The target is a bacterial YdhG-like domain-containing protein.

Target sequence: MTKDEKLNNFYNQEVPWLASLNKIRTLLKSTDLVEDVKWGMPVYTINNDNVVGVASFKHHYGLWFYQGVYLTDASNLLRNAQEGKTKAMRHLHFTEDDIIDEKLITSYVDEAIQNARDGKKMPVVRSIKKVLLPTMLKNELYNDAQLKLHFTALTKAKQRAYADYINEAKQEATKRKRLDRCIPFILEGKGIDALWKKN

Starting minibinder: MINIVDDFDKELDKLFKDSDFITFEALAIANDIMEILEALSDPDISEEEREEAIEELEELKEQAKKLPGQEKLAEIIQKILDRVRRN

Predicted starting complex, target first:
Amino acid sequence: MTKDEKLNNFYNQEVPWLASLNKIRTLLKSTDLVEDVKWGMPVYTINNDNVVGVASFKHHYGLWFYQGVYLTDASNLLRNAQEGKTKAMRHLHFTEDDIIDEKLITSYVDEAIQNARDGKKMPVVRSIKKVLLPTMLKNELYNDAQLKLHFTALTKAKQRAYADYINEAKQEATKRKRLDRCIPFILEGKGIDALWKKN
Amino acid sequence: MINIVDDFDKELDKLFKDSDFITFEALAIANDIMEILEALSDPDISEEEREEAIEELEELKEQAKKLPGQEKLAEIIQKILDRVRRN
């Protein structure tokens, strides 16, 4: 079954909240998120990172936020399915009786997108930090296939070290200088330590 | 360890096709499983990181055992543990 067939099946299922699911889909598709599918459920990504998903169960439906722990949640609507655990995922829970507040959901989704762009991510293995690529590096990789090939062949530890070096700069001009310094070593398959071994 | 992420993503996909007992709790556990597998697939994982990942999988297995109708999710976690612990 193709991605499009799985998405069509989800958004045409026989549930009382089908109209609400399609309102949520329209809202999500109006953003910069890319629609995908995981385990038969829609997932919405930015820069290949999962941000939010839509679920429909026997008696309820909702949205789950992969890094929901960083959402402000001023209305105190988020639930934690793993309460008492140190986990990032949160969800909005709706039943047939709920009326979808599109402005409220939009505020949650927009914050989640911004948090993803800001690199707010809780690692599941506490001692491992996920690779968080700065926007400038992502753009460079998108526009340069050879650089992308060599960068993705690096270990995650090496990728993270380059990303951290660029992200530590506050000014965009300094980020550009740092990226330009990294490129030759990335193309050689080297880690950032090579930068420091030259006099 | 090659393709451990793909192998168990397929196992979870098959599990979720039987949707009678899918919940936000099962989704949360499944997502944590996939993030842990990605970490374990990193060839630069430290021994400390690997031990923490295994400990987290054991905790997720115990969570899954408490969910009605999710015995197969706990079995999938045990298969992962067996594969990861092999020399």

All structures and binding outcomes here were predicted by computation, and none has been measured.

## Design 1: Asp13Leu + Phe16Val

In the starting binder, which served as the current lead, Asp13 and Phe16 on helix 1 both rested against target Trp39. Swapping them was predicted to weaken binding greatly. Leu13 still touched Trp39, but Val16 met target Met41 instead, and binder Asp9 lost its salt bridge to target Lys38. Valine may have been too small to replace the aromatic ring.

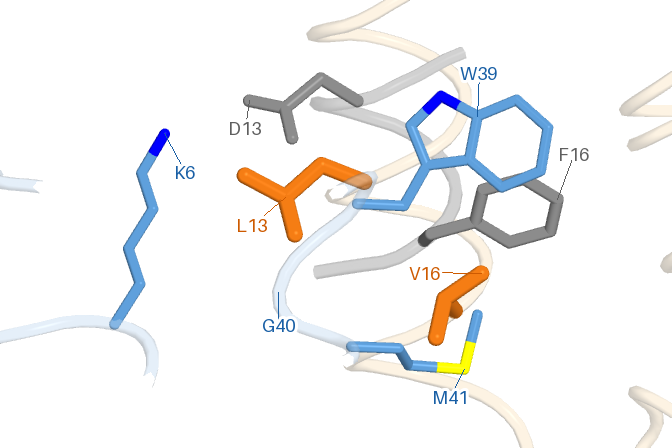
Asp13Leu + Phe16Val near target Trp39 and Met41, with old side chains gray, new ones orange and target residues blue. Each close-up shows one of several predicted models, with close polar atoms joined by dashes; the text follows the consensus of the predictions, so the two can differ.

## Design 2: Leu27Phe + Glu49Asn

Leu27 on helix 2 lay against target Trp39 and Trp64, while Glu49 on helix 3 grazed target Val125 and Ser127. The variant's predicted binding underperformed the current lead. Phe27 added target Met41, and Asn49 stayed peripheral. Binder Asn31 changed partners and the Asp9 salt bridge disappeared, so the larger ring may have disturbed its neighbors.

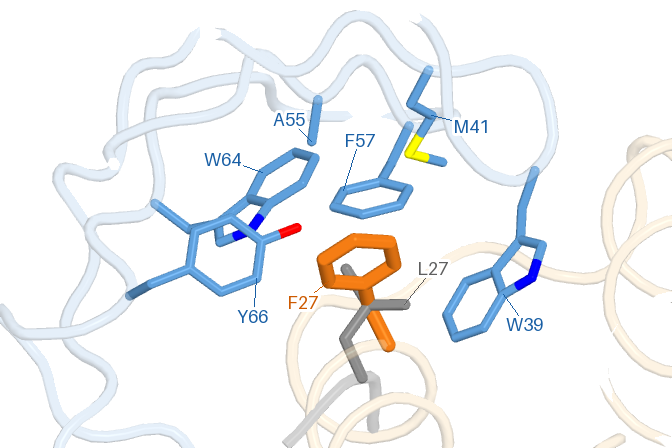
Leu27Phe among target Trp39, Met41 and Trp64.

## Design 3: Leu12Met + Glu25Phe

Leu12 on helix 1 touched target Trp39, and Glu25 on helix 2 touched target Ala81. With both swaps introduced, the modelled binding held steady. Met12 kept its contact and Phe25 added target Gln82, but the extra packing brought no clear benefit, and neither swap was kept.

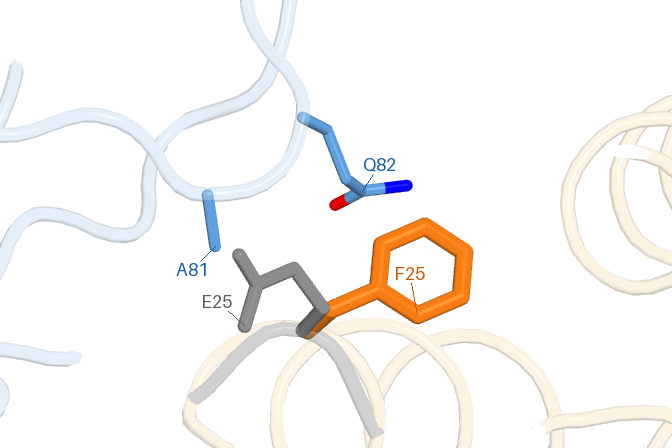
Glu25Phe beside target Ala81 and Gln82.

## Design 4: Phe16Val + Glu38Trp + Gln63Tyr

Phe16 contacted target Trp39, Glu38 on helix 2 had no consistent partner, and Gln63 on helix 3 hydrogen-bonded to target Gln82. Once swapped, the design became a weaker predicted binder. Val16 still reached Trp39, Trp38 found no partner, and Tyr63 lay against target Gln82 and Lys85 without the hydrogen bond. Losing either that bond or the Phe16 ring could have been responsible.

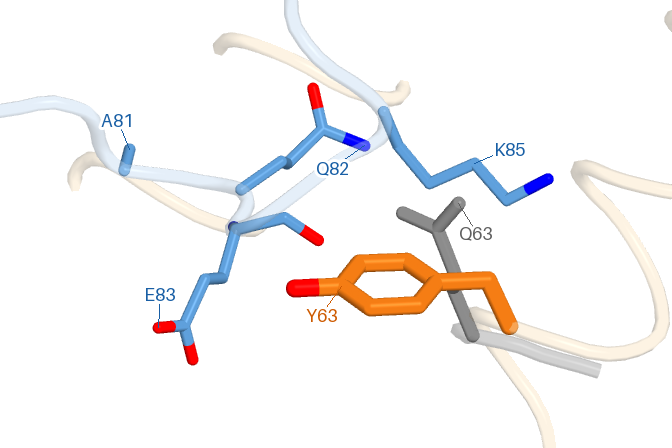
Gln63Tyr beside target Gln82 and Lys85.

## Design 5: Thr23Trp + Glu35Met

Thr23, in a binder loop, brushed target Phe57, and Glu35 on helix 2 leaned on target Val124. These swaps made the binder's expected affinity inferior to the current lead's. Trp23 only skimmed the target and Met35 kept the same partner, so the contacts did not explain the decline.

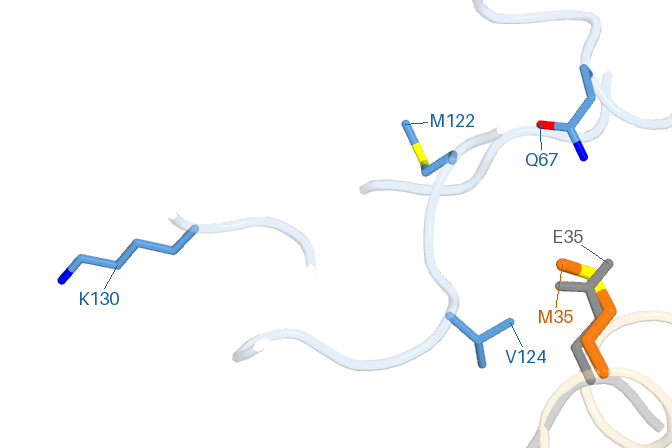
Glu35Met near target Val124.

## Design 6: Leu12Phe + Phe24Trp + Glu25Arg

Phe24 on helix 2 occupied a pocket formed by target Ala55, Phe57, His60, Gly62, Trp64 and His91. Leu12 and Glu25 touched target Trp39 and Ala81, respectively. The variant roughly kept its predicted affinity and was not adopted. Those contacts all persisted, and the Trp24 indole added a hydrogen bond to target His93. Gains and losses among the swaps may have cancelled.

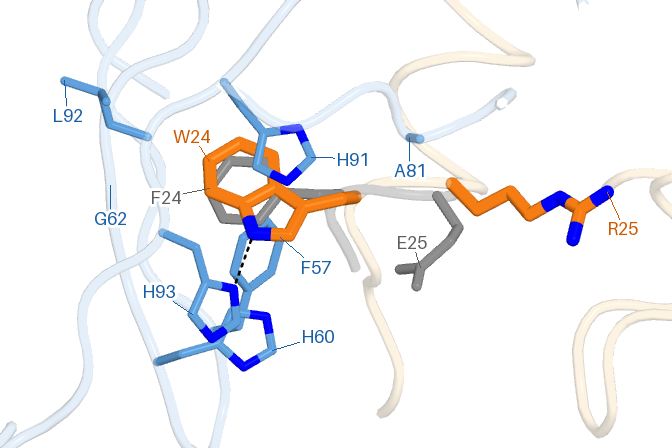
Phe24Trp + Glu25Arg with target Phe57, Ala81 and His93.

## Design 7: Leu27Arg + Glu59Arg

Leu27 sat against target Trp39 and Trp64, and Glu59 on helix 3 formed a salt bridge with target Lys85. The two arginines weakened computed binding. Arg27 hydrogen-bonded to the target backbone but brought charge into a hydrophobic patch. Arg59 gave up the salt bridge and approached target Lys87, probably adding repulsion.

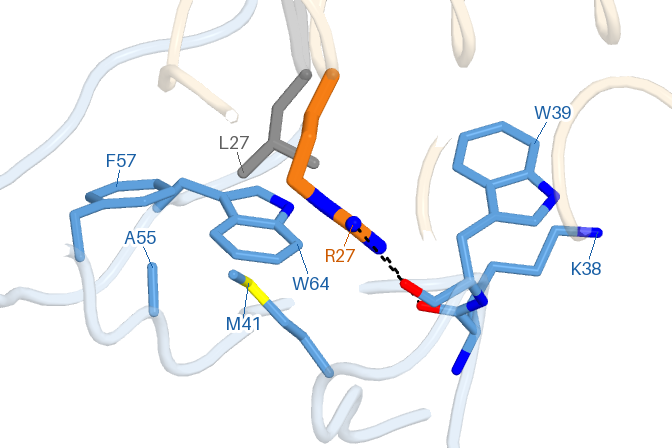
Leu27Arg among target Lys38, Trp39 and Trp64.

## Design 8: Glu49Leu + Glu56Tyr

On helix 3, Glu49 grazed target Val125, and Glu56 paired with the charge of target Lys87. Predicted binding paralleled the current lead, which stayed in place. Leu49 settled against Val125, while Tyr56 hydrogen-bonded to Lys87 and touched target Val124, perhaps offsetting the missing salt bridge.

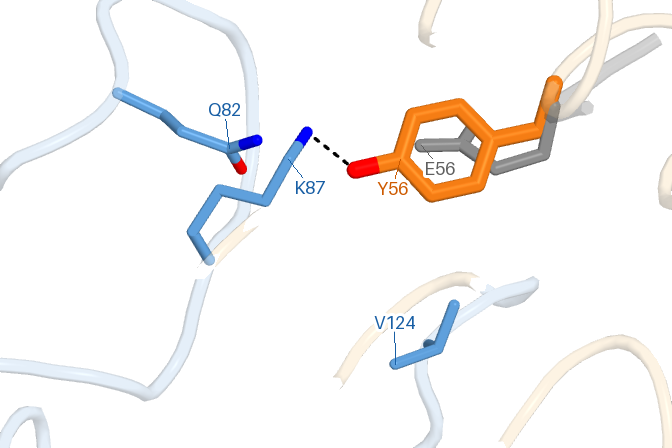
Glu56Tyr near target Lys87 and Val124.

## Design 9: Ala28Val + Ile36Met

On helix 2, Ala28 contacted target Gln82, and Ile36 skimmed target Val124 and Val125. Introducing the pair gave looser modelled binding. Val28 added target Met89, Met36 had no stable partner, and binder Asp32 lost its hydrogen bond to Gln82. The branched valine may have crowded that spot.

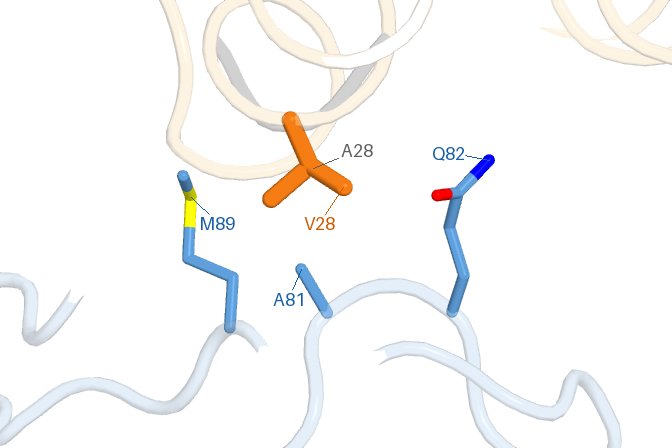
Ala28Val near target Gln82 and Met89, with the old binder laid onto the new pose.

## Design 10: Asp20Glu + Phe24Trp

The binder's loop residue Asp20 made no lasting contact, while Phe24 filled the pocket beside target Phe57 and Trp64. With these swaps, the design became a tighter predicted binder and took over as the current lead, carrying both forward. Glu20 remained unengaged. Trp24 retained the pocket contacts, reached target Leu63 and hydrogen-bonded to target His93, which phenylalanine's ring cannot do. That made Trp24 the likelier contributor, though it was never tested alone.

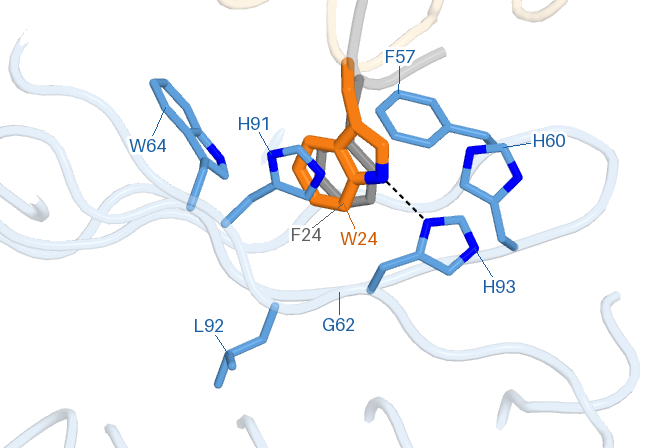
Phe24Trp among target Phe57, Trp64 and His93.

## Design 11: Asp9Ile + Trp24Phe + Ala53Leu

Asp9 on helix 1 formed a salt bridge with target Lys38 and a hydrogen bond with target Trp39. Trp24 held the pocket, and Ala53 on helix 3 brushed target Val125. Expected binding was far inferior to the current lead's. Ile9 made neither polar contact, Phe24 lacked the bond to target His93, and Leu53 stayed marginal. Removing polar anchors at two sites probably drove the drop.

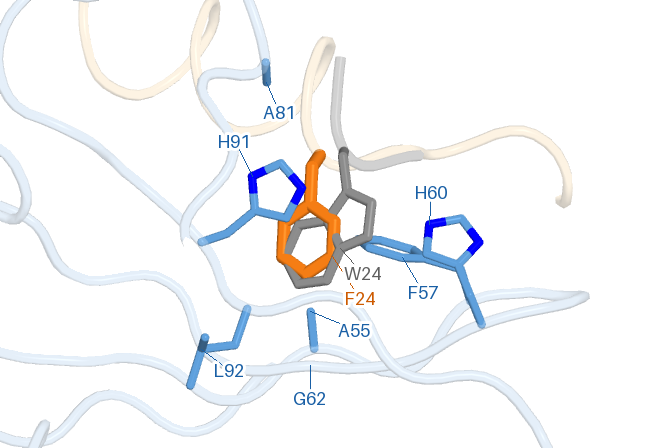
Trp24Phe among target Phe57, His60 and His91.

## Design 12: Phe16Tyr + Asn31Trp + Gln63Asp

Phe16 touched target Trp39, Asn31 on helix 2 touched target Trp39 and Tyr66, and Gln63 bonded to target Gln82. The variant lost predicted affinity. Trp31 spread across a wider patch, but Tyr16 hardly reached Trp39 and binder Asp13 came off it. Asp63 paired with target Lys85 while binder Glu59 lost that pairing. The new contacts apparently came at the expense of existing ones.

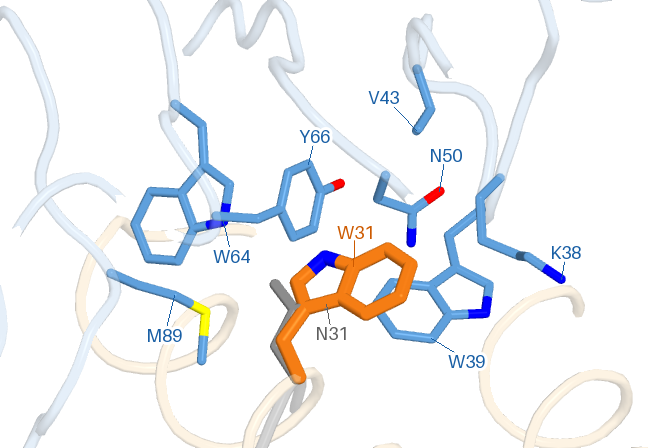
Asn31Trp among target Trp39, Tyr66 and Met89.

## Design 13: Asp9Glu + Glu25Arg

Asp9 engaged target Lys38 and Trp39, and Glu25 rested on target Ala81. These swaps were predicted to weaken binding. Glu9 kept the hydrogen bond but not the salt bridge, and Arg25 bonded to the Ala81 backbone. The longer acid may have fitted poorly, though a cost from arginine could not be excluded.

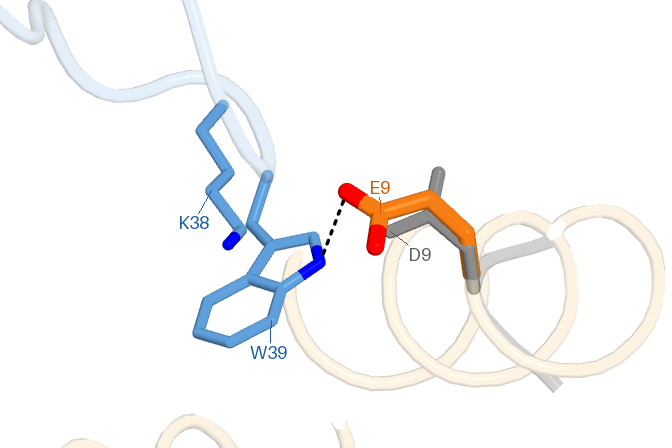
Asp9Glu beside target Lys38 and Trp39.

## Design 14: Ile36Trp + Ala39Ile

On the binder's helix 2, Ile36 contacted target Val124 and Ala39 had no regular partner. Computed binding roughly matched the current lead, so neither swap was retained. Both new side chains reached target Val125, but binder Glu56 lost its salt bridge to target Lys87, possibly an even trade.

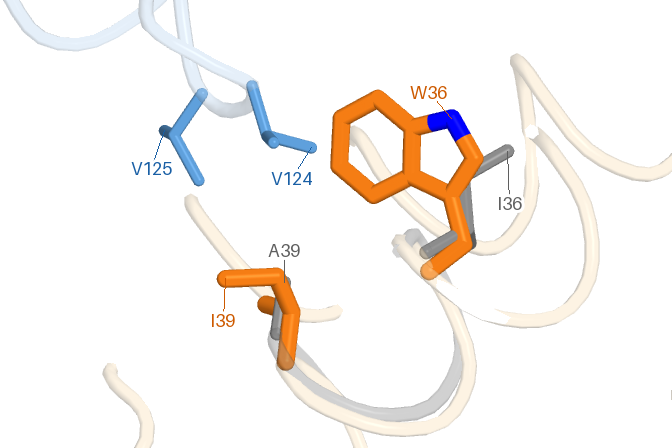
Ile36Trp + Ala39Ile beside target Val124 and Val125.

## Design 15: Leu12Val + Phe16Lys

Leu12 and Phe16 both pressed against target Trp39. Introducing these swaps produced much looser predicted binding. Val12 kept that contact, whereas Lys16 lay against target Met41 instead. Shrinking one side chain and charging the other likely stripped hydrophobic cover from the tryptophan.

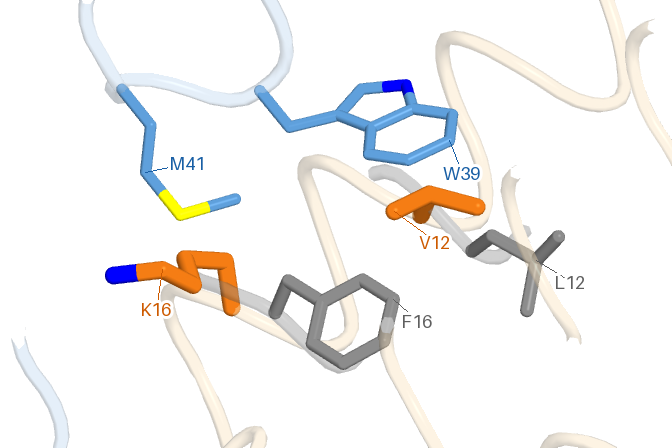
Leu12Val + Phe16Lys near target Trp39 and Met41.

## Design 16: Asp13Glu + Phe16Glu + Gln63Arg

Asp13 and Phe16 adjoined target Trp39, and Gln63 bonded to target Gln82. Once changed, the design became a far weaker predicted binder. Glu13 left Trp39 for a salt bridge with target Lys6, Glu16 only grazed the surface, and Arg63 kept the hydrogen bond. Lost packing around Trp39 again seemed the likeliest cause, although binder Asp9 and Asp32 also lost polar contacts.

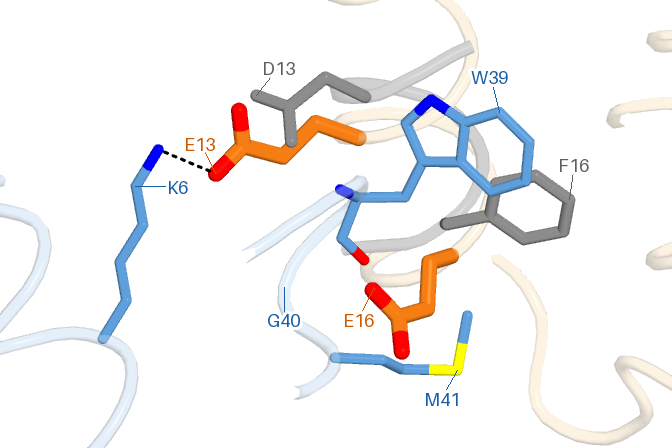
Asp13Glu + Phe16Glu near target Lys6 and Trp39.

## Design 17: Leu12Phe + Ala30Val + Asn31Val

Leu12 on helix 1 and Ala30 and Asn31 on helix 2 all bordered target Trp39, with Asn31 also touching target Tyr66. Expected binding was superior to the current lead's, and all three swaps were carried forward. Each kept its partners, and Val31 added target Met89. More hydrophobic surface around Trp39 plausibly outweighed the loss of binder Asp9's salt bridge, but no single swap could be credited.

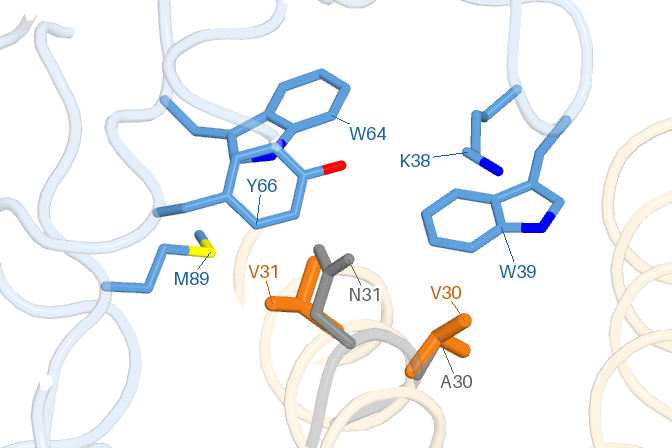
Ala30Val + Asn31Val near target Trp39, Tyr66 and Met89.

## Design 18: Phe12Met + Glu25Met + Gln63Leu

Phe12 lay against target Trp39, while Glu25 touched target Gln82 and Gln63 hydrogen-bonded to it. The variant lost modelled affinity. Met12 stayed on Trp39, Met25 shifted to target Ala81, and Leu63 scarcely reached Gln82. The missing hydrogen bond or the missing ring may have mattered.

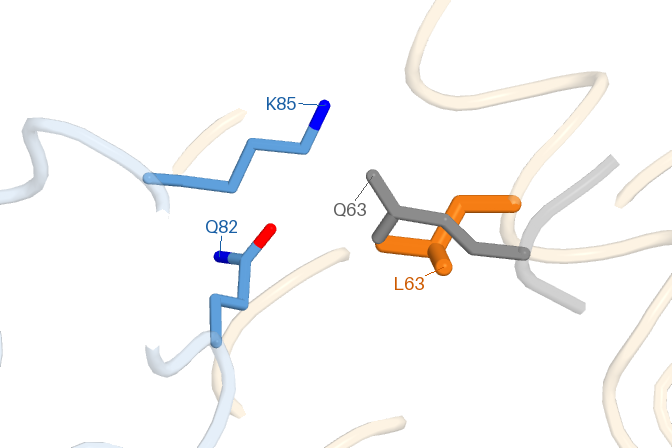
Gln63Leu beside target Gln82 and Lys85.

## The overall lead and what the target wants

Design 17 had the best predicted binding, differing from the start by Leu12Phe + Asp20Glu + Phe24Trp + Ala30Val + Asn31Val.

Final sequence: MINIVDDFDKEFDKLFKDSEFITWEALAIVVDIMEILEALSDPDISEEEREEAIEELEELKEQAKKLPGQEKLAEIIQKILDRVRRN

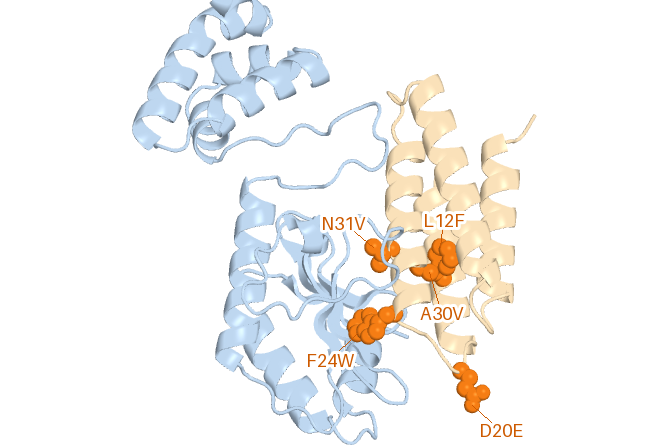
The final complex, with the target pale blue, the binder pale orange and side chains that differ from the start as orange spheres.

The predictions favored a hydrophobic cradle around target Trp39, built from binder Phe12, Phe16, Leu27, Val30, Val31 and Met34. They also favored tryptophan at binder position 24, filling the pocket by target Phe57 and Trp64 while hydrogen-bonding to His93. Around these sites, the preferred binder kept a short acid at 9, a small residue at 28, and glutamine at 63 to bond with target Gln82.

The predictions argued most strongly against disrupting that cradle, especially with charge. Every design replacing binder Asp9, Phe16, Leu27 or Gln63 fared worse, though always alongside other swaps. Extra bulk facing target Val124 and Val125 brought no predicted gain, so added contacts alone were a poor reason to keep a swap.